A nanobody against a clostridial holo-[acyl-carrier-protein] synthase

How does a small protein hold on to a surface that is oily in one place, charged in the next and mostly bare backbone a little further on? That is the problem posed by this site on holo-[acyl-carrier-protein] synthase from Clostridia. Its helices present hydrophobic side chains among arginines, lysines and a glutamate, with a strand and a glycine-rich loop nearby. A binder has to cover the hydrocarbon without leaving polar groups stranded away from water.

The target sequence is: MSIGIDIVEVERIKRACKNKRFFKKIFSDKEINTLNENKFFFQSIAARFAAKEAVAKALGTGIGEVSWKDIEILKDEKGKPRVFLYGKAKDIFLKKGFKFIDISLSHTKEYACAVACIMGGLFDESGNAGNHEENG

Our starting nanobody, 120 residues long, is: EVQLVESGGGLVQAGGSLRLSCAASGFTFDTLLSTWYRQAPGKEREWVAAITFLGRTHYADSVKGRFTISRDNSKNTVYLQMNSLKPEDTAVYYCNVLVLDDDDDEVSYWGQGTQVTVSS

Backbone model:
């Protein structure tokens, strides 16, 4: 199990979002549509920035090796945040034998945070070699 | 025209320190990401560290705790402070800057590299 955590000031994100060109390069069209419908717009952006950084940390890498768009944060039908991996982030995830990723987001007026938990492999904590089943 | 000029490389004993600089000249684009890479002879280019437009820093595991990336926006310069250098850190270090051009396309600029040699 691998864990990443990150925290970001909302005000820093608000100032950065004045560059709308950057916004469109960091978020997918699907993410932008979700964000535009949220009345806590800057808190939601900040939480997703934190989530992308937390996922990169949990992968054992960072933004720079993987891109922001390699890590897409969307909501499922019940409103739960879901992570979708592409490009280099997906390649790292698969190479390390990871199977599942989940995230949790939270924010206040001033801060947003995210935690990412990545689970994988067939080996359990007992040290027994289990069957390795790769989906893919 | 954007040019990146790396400096600060050289020969140093194991355990020593160096500070690399990457100065952009000509003009400044809106920079999304500044990154240091390195390439040892006969090896593939390796990602080392990055600093985002928000000032968030990211490091490869092999350098975490020893290297620090930073940026001085007033000088349009990115730095890599390298402490506790090991012979394994011997490589040519390259600076990369990711920006948006007028058509909102991502454009990377690379420096020509600066040699770092760490002797035992």

Residues are numbered sequentially along each chain, with no antibody numbering scheme. Every structure and binding outcome here is a model's prediction, and none comes from an experiment. We compare each variant with the working design, the best so far. Mutations always refer to the nanobody.

We begin with Leu33→Asn, which gives a far poorer predicted binder. In CDR1, the leucine rests against the target's Ile63 and Gly64. An amide offers that loop less hydrocarbon and needs hydrogen-bond partners, which it may lack in this setting. The variant cannot be placed reliably on the target, so this remains an inference.

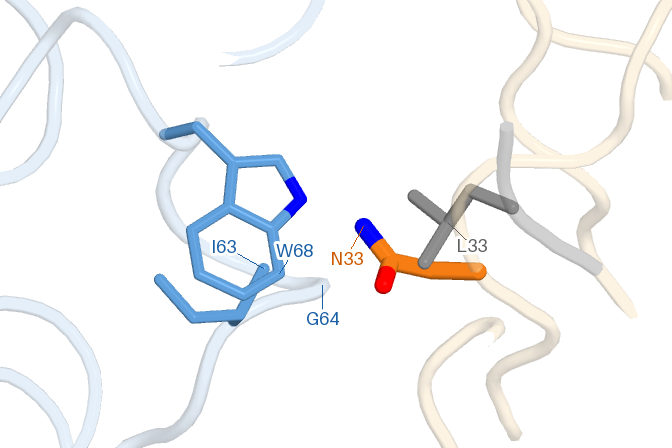
Leu33→Asn near target Ile63, Gly64 and Trp68, with the old side chain gray, the new one orange and target residues blue. In every panel, a dashed line is a polar contact in that particular model; a bond that most other predictions lack is treated as absent in the text.

With Phe53→Tyr, the nanobody is a much poorer predicted binder. This CDR2 ring sits among the target's Ala16, Phe22, Ile26, Phe49 and Trp68. In this arrangement there may be no room or partner for an added hydroxyl, though no dependable pose emerges to show it.

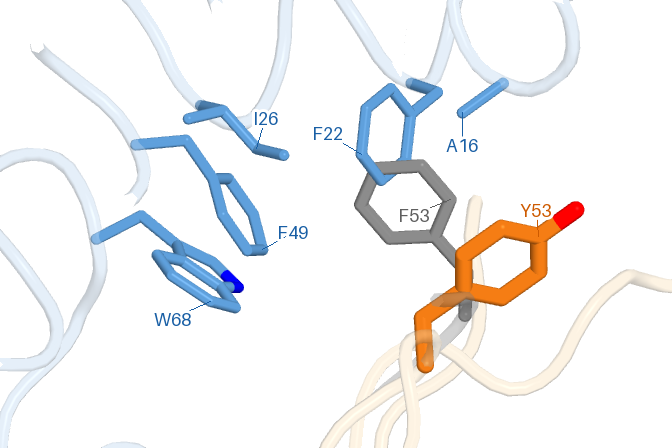
Phe53→Tyr among target Ala16, Phe22, Ile26, Phe49 and Trp68.

Thr52→Asp makes a poorer predicted binder. The threonine, also in CDR2, touches target Ile63 and Trp68. The variant's placement is uncertain, but a carboxylate could be costly to strip of water between those particular neighbours.

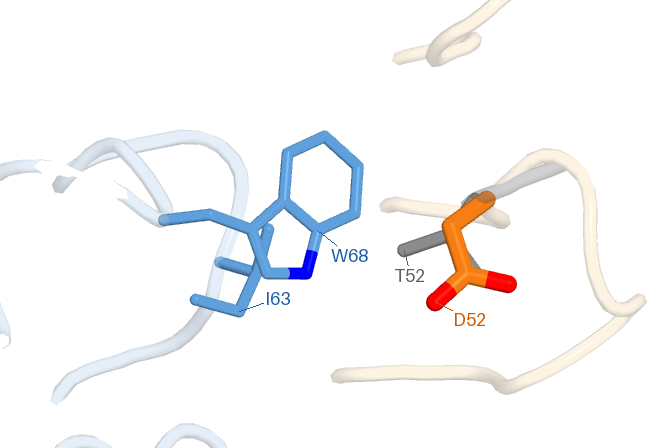
Thr52→Asp beside target Ile63 and Trp68.

Next is Leu32→Ile, a far poorer predicted binder. The CDR1 leucine lies against the target's Phe22 and Trp68, and with isoleucine the model finds no convincing complex. The two are isomers, so branching next to the backbone may be what disturbs the fit.

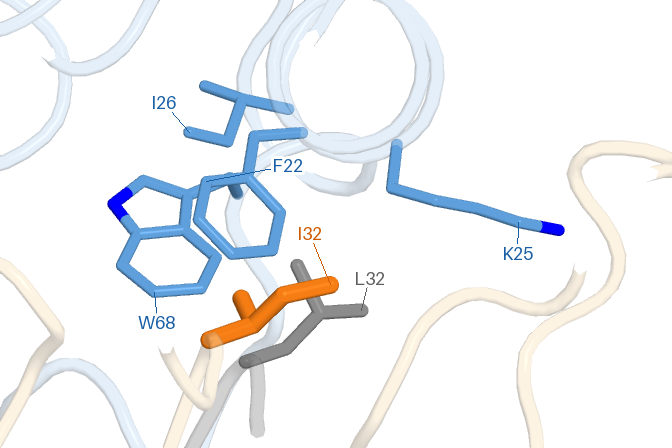
Leu32→Ile with target Phe22, Lys25, Ile26 and Trp68.

In CDR3, Leu100→Phe yields a poorer predicted binder. Leucine nestles against target Arg21, Phe22 and Lys25, where even the charged residues offer hydrocarbon stems. A rigid ring may fit them less well, although we have no reliable structure to check.

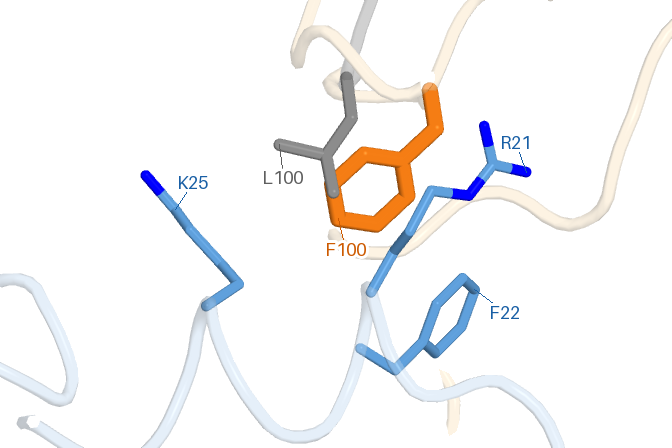
Leu100→Phe against target Arg21, Phe22 and Lys25.

The combination Leu33→Phe/His58→Phe/Asp104→Thr is a much poorer predicted binder, with no settled pose. It adds bulk beside the target's Ile63 and Gly64. It also removes the groups through which His58 hydrogen-bonds to the Ile63 backbone and Asp104 forms a salt bridge with target Arg21. We cannot divide the blame.

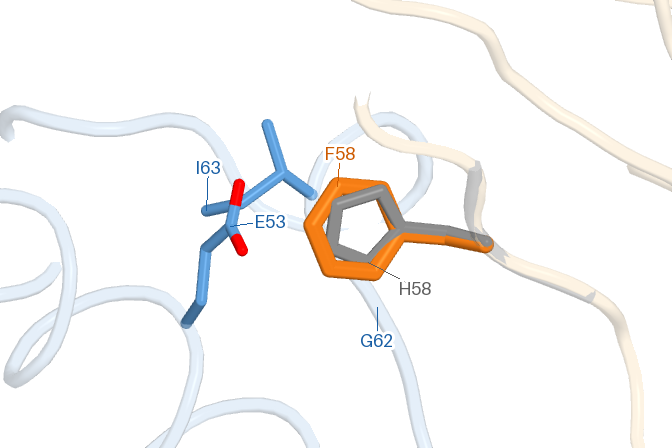
His58→Phe, with the variant laid onto the earlier design's pose, near target Glu53, Gly62 and Ile63.

Leu100→Val/Asp105→Val produces a poorer predicted binder. Valine has less reach toward target Arg21, Phe22 and Lys25, and the second mutation removes a negative charge that only grazes Lys25. Either could matter, and the binding geometry is left unresolved.

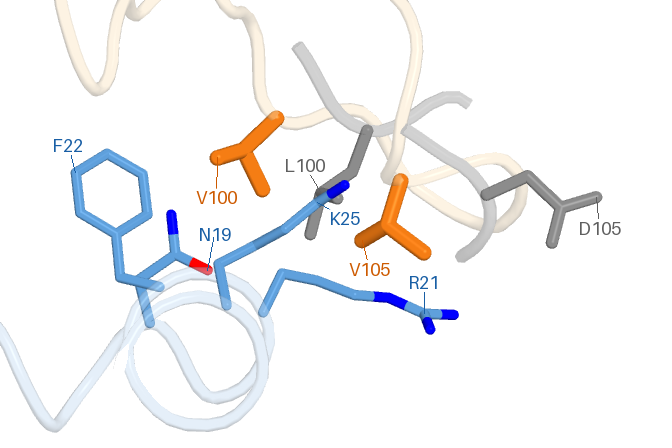
Leu100→Val/Asp105→Val near target Asn19, Arg21, Phe22 and Lys25.

Asp104→Asn alone gives a far poorer predicted binder. This CDR3 aspartate pairs with the target's Arg21, while its backbone hydrogen-bonds to Lys25. Asparagine keeps the shape and drops the charge, which suggests that the salt bridge matters, even without a trustworthy model of the variant.

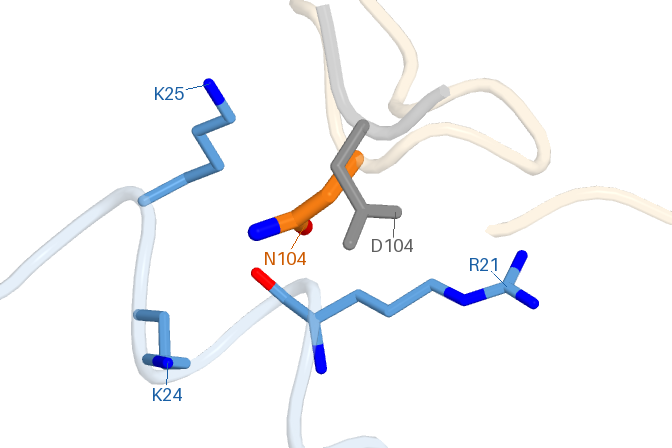
Asp104→Asn with target Arg21, Lys24 and Lys25.

Back in CDR2, His58→Tyr makes a much poorer predicted binder. Histidine fits against target Glu53, Gly62 and Ile63 and hydrogen-bonds to the Ile63 backbone. The variant finds no secure placement, perhaps because a longer side chain cannot put its polar group in the same spot.

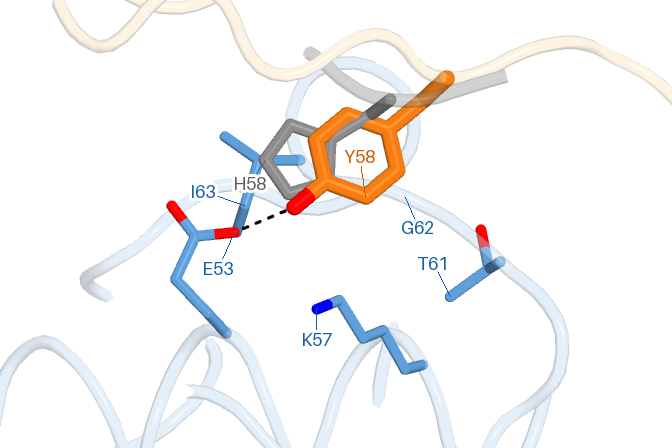
His58→Tyr beside target Glu53, Lys57, Thr61, Gly62 and Ile63.

Thr31→Ile leaves us with a far poorer predicted binder and no credible pose. This CDR1 threonine only brushes the target's Phe22, so its contacts do not explain the result.

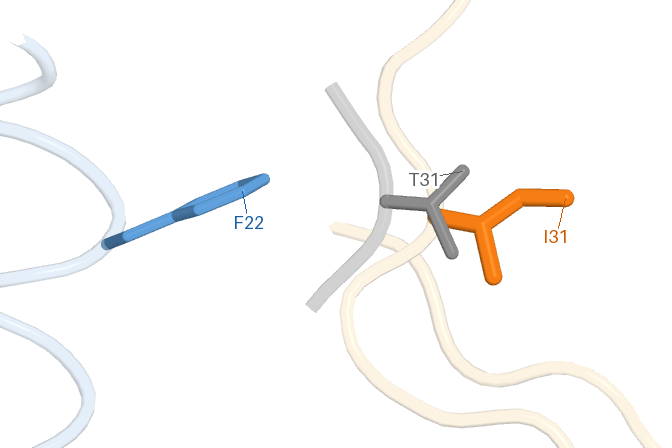
Thr31→Ile near target Phe22.

Leu54→Ile/Gly55→Asp is a better predicted binder and becomes the working design. In CDR2, Leu54 touches target Arg12, Ile13 and Phe49, with a backbone hydrogen bond to Arg12. Isoleucine instead contacts Ala16 and Phe49. Gly55 has no steady contact, and the aspartate replacing it just reaches Arg12. Elsewhere, His58 gains a hydrogen bond to target Glu53, while Asp30 loses one to target Asn19. The loop may be better seated, but neither mutation can be credited alone.

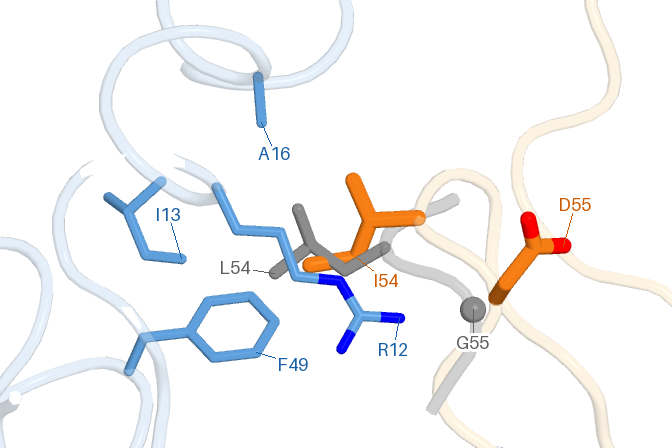
Leu54→Ile/Gly55→Asp with target Arg12, Ile13, Ala16 and Phe49.

On this background, Leu33→Gln gives a much poorer predicted binder. The leucine now touches only target Gly64. A long, flexible amide may find no partner there, though the model offers no firm pose to inspect.

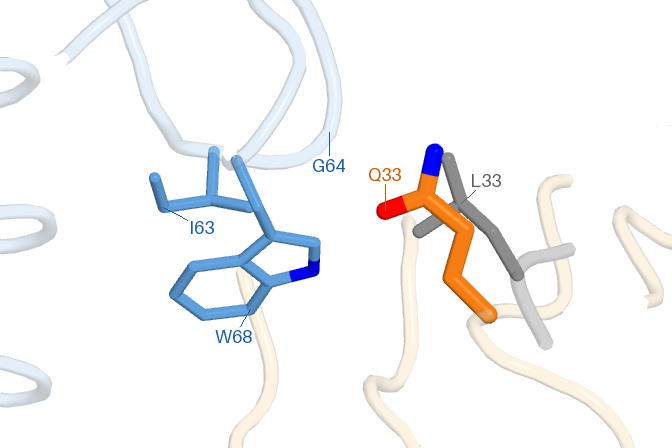
Leu33→Gln near target Ile63, Gly64 and Trp68.

Now consider Leu33→Asn/Thr52→Asp/Ser108→Lys. It is a better predicted binder, and we carry all three mutations forward. The nanobody shifts on the target. Residue 33 leaves Gly64 for Ile63 and Trp68, hydrogen-bonding to the tryptophan. Residue 52 moves from Trp68 to Phe49, although its charge lies close to the like charge of target Glu53. In CDR3, where serine made no steady contact, Lys108 hydrogen-bonds to the backbone of target Glu65. The nanobody's Thr35 and Tyr37 also gain hydrogen bonds to the backbone of that loop.

Remember that Asn33 and Asp52 were each unfavorable alone in the starting design. The shifted pose plausibly gives them different surroundings, but we cannot tell which mutation drives it.

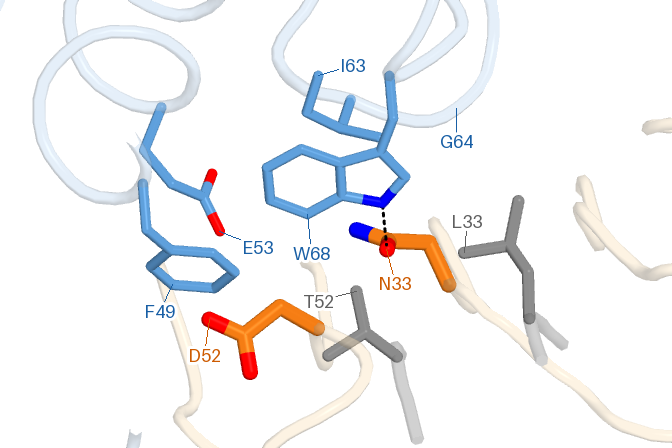
Leu33→Asn/Thr52→Asp with target Phe49, Glu53, Ile63, Gly64 and Trp68.

We return to Phe53→Tyr, which this time makes a better predicted binder and joins the working design. Phenylalanine here contacts target Ala16, Ile26 and Phe49. Tyrosine lies against Phe22, Lys25 and Ile26 and hydrogen-bonds to Lys25. The nanobody's Asp30 gains a salt bridge to that lysine, while Asn33 loses its hydrogen bond to Trp68. The new pose seems to let the hydroxyl reach a polar edge, which could explain why the same mutation fares so differently.

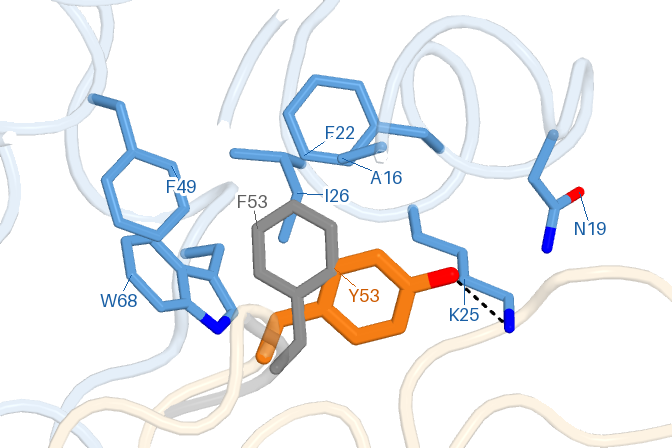
Phe53→Tyr among target Ala16, Asn19, Phe22, Lys25, Ile26, Phe49 and Trp68.

Asp30→Pro is a poorer predicted binder. The CDR1 aspartate forms salt bridges with target Arg21 and Lys25, whereas proline merely skims Phe22. Tyr53 also lets go of Lys25 and turns to Ala16. The lost charge pairing is a likely cause, though proline also constrains the backbone.

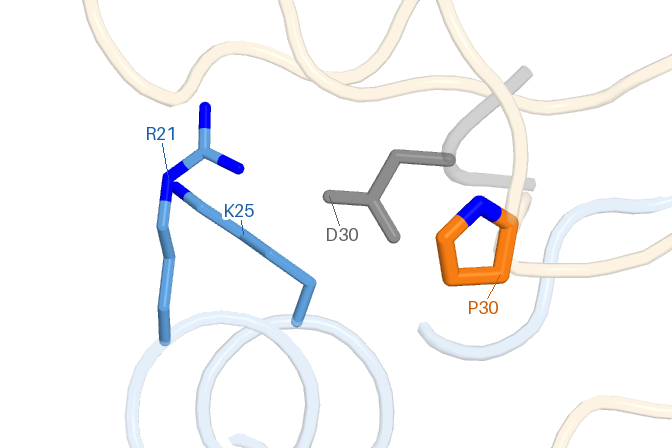
Asp30→Pro beside target Arg21 and Lys25.

With Arg56→Lys we get a better predicted binder, and we keep it. This CDR2 arginine forms salt bridges with target Asp6 and Glu53, hydrogen-bonds to the Ile7 backbone and touches Val8 and Arg12. Lysine retains the Asp6, Ile7 and Arg12 contacts and gives up the others. In CDR1, Asn33 regains its hydrogen bond to Trp68 and the Thr31 backbone gains one to Lys25, as other contacts lapse. The smaller charged tip may let the loops settle better, but the contacts give no clear explanation.

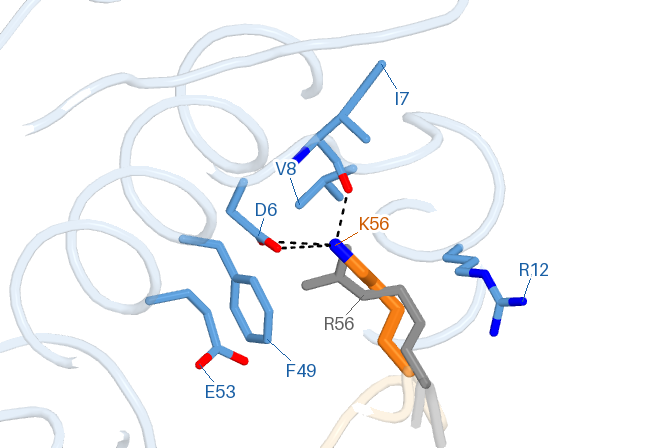
Arg56→Lys with target Asp6, Ile7, Val8, Arg12, Phe49 and Glu53.

Asn33→Leu/Ile54→Val/Thr57→Ile gives a far poorer predicted binder that cannot be placed with confidence. Leucine cannot make asparagine's hydrogen bond to target Trp68. Valine shortens a side chain now touching target Arg12, Ile13, Phe22 and Phe49, while Thr57 has no steady contact to lose. The first two are natural suspects, but neither is isolated.

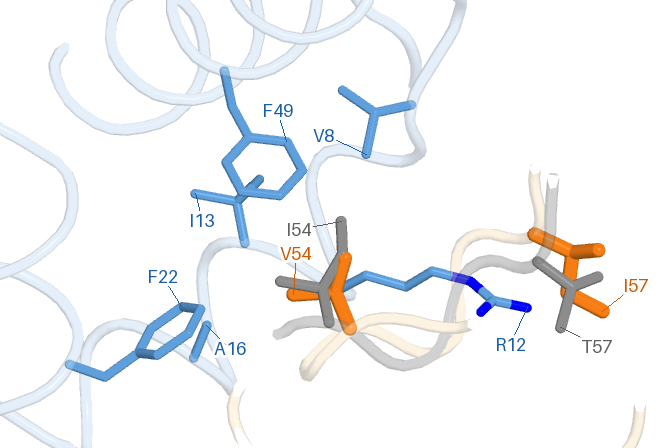
Ile54→Val/Thr57→Ile near target Val8, Arg12, Ile13, Ala16, Phe22 and Phe49.

The best design overall therefore carries Leu33→Asn/Thr52→Asp/Phe53→Tyr/Leu54→Ile/Gly55→Asp/Arg56→Lys/Ser108→Lys. It is a far better predicted binder than our starting point, and its interface is modelled with confidence.

Its sequence is: EVQLVESGGGLVQAGGSLRLSCAASGFTFDTLNSTWYRQAPGKEREWVAAIDYIDKTHYADSVKGRFTISRDNSKNTVYLQMNSLKPEDTAVYYCNVLVLDDDDDEVKYWGQGTQVTVSS

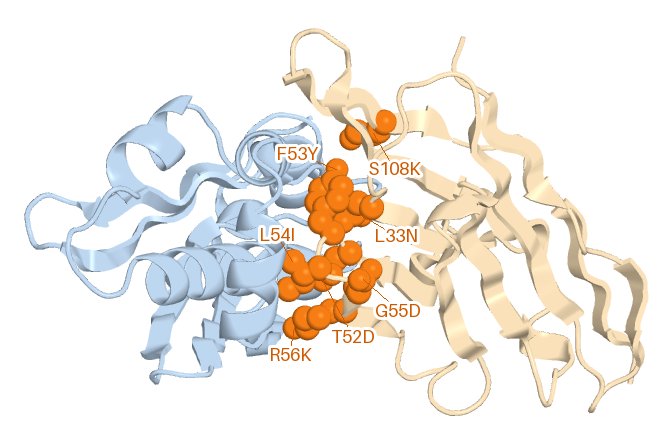
The final complex, with the target pale blue, the nanobody pale orange and side chains that differ from the start as orange spheres.

So what does this target want? The predictions favor a closely fitted hydrophobic centre, with the nanobody's Tyr53 and Ile54 covering target Ile13, Phe22, Ile26, Phe49 and Trp68, and leucines kept at 32 and 100. Around it they favor complementary charges: aspartates at 30 and 104 facing the target's Arg21, Lys24 and Lys25, and lysine at 56 facing Asp6. They also favor well-placed hydrogen bonds, from Asn33 to target Trp68, from His58 to Glu53 and Lys57, and from Thr35, Tyr37 and Lys108 to the backbone of the glycine-rich loop.

The predictions argue against removing the charge at 30 or 104, putting isoleucine at 31 or 32, or using larger rings at 58 or 100. At 33, 52 and 53 the preference depends on context: Asn, Asp and Tyr are each disfavored alone in the starting design, and appear in better predicted binders only once the pose has shifted.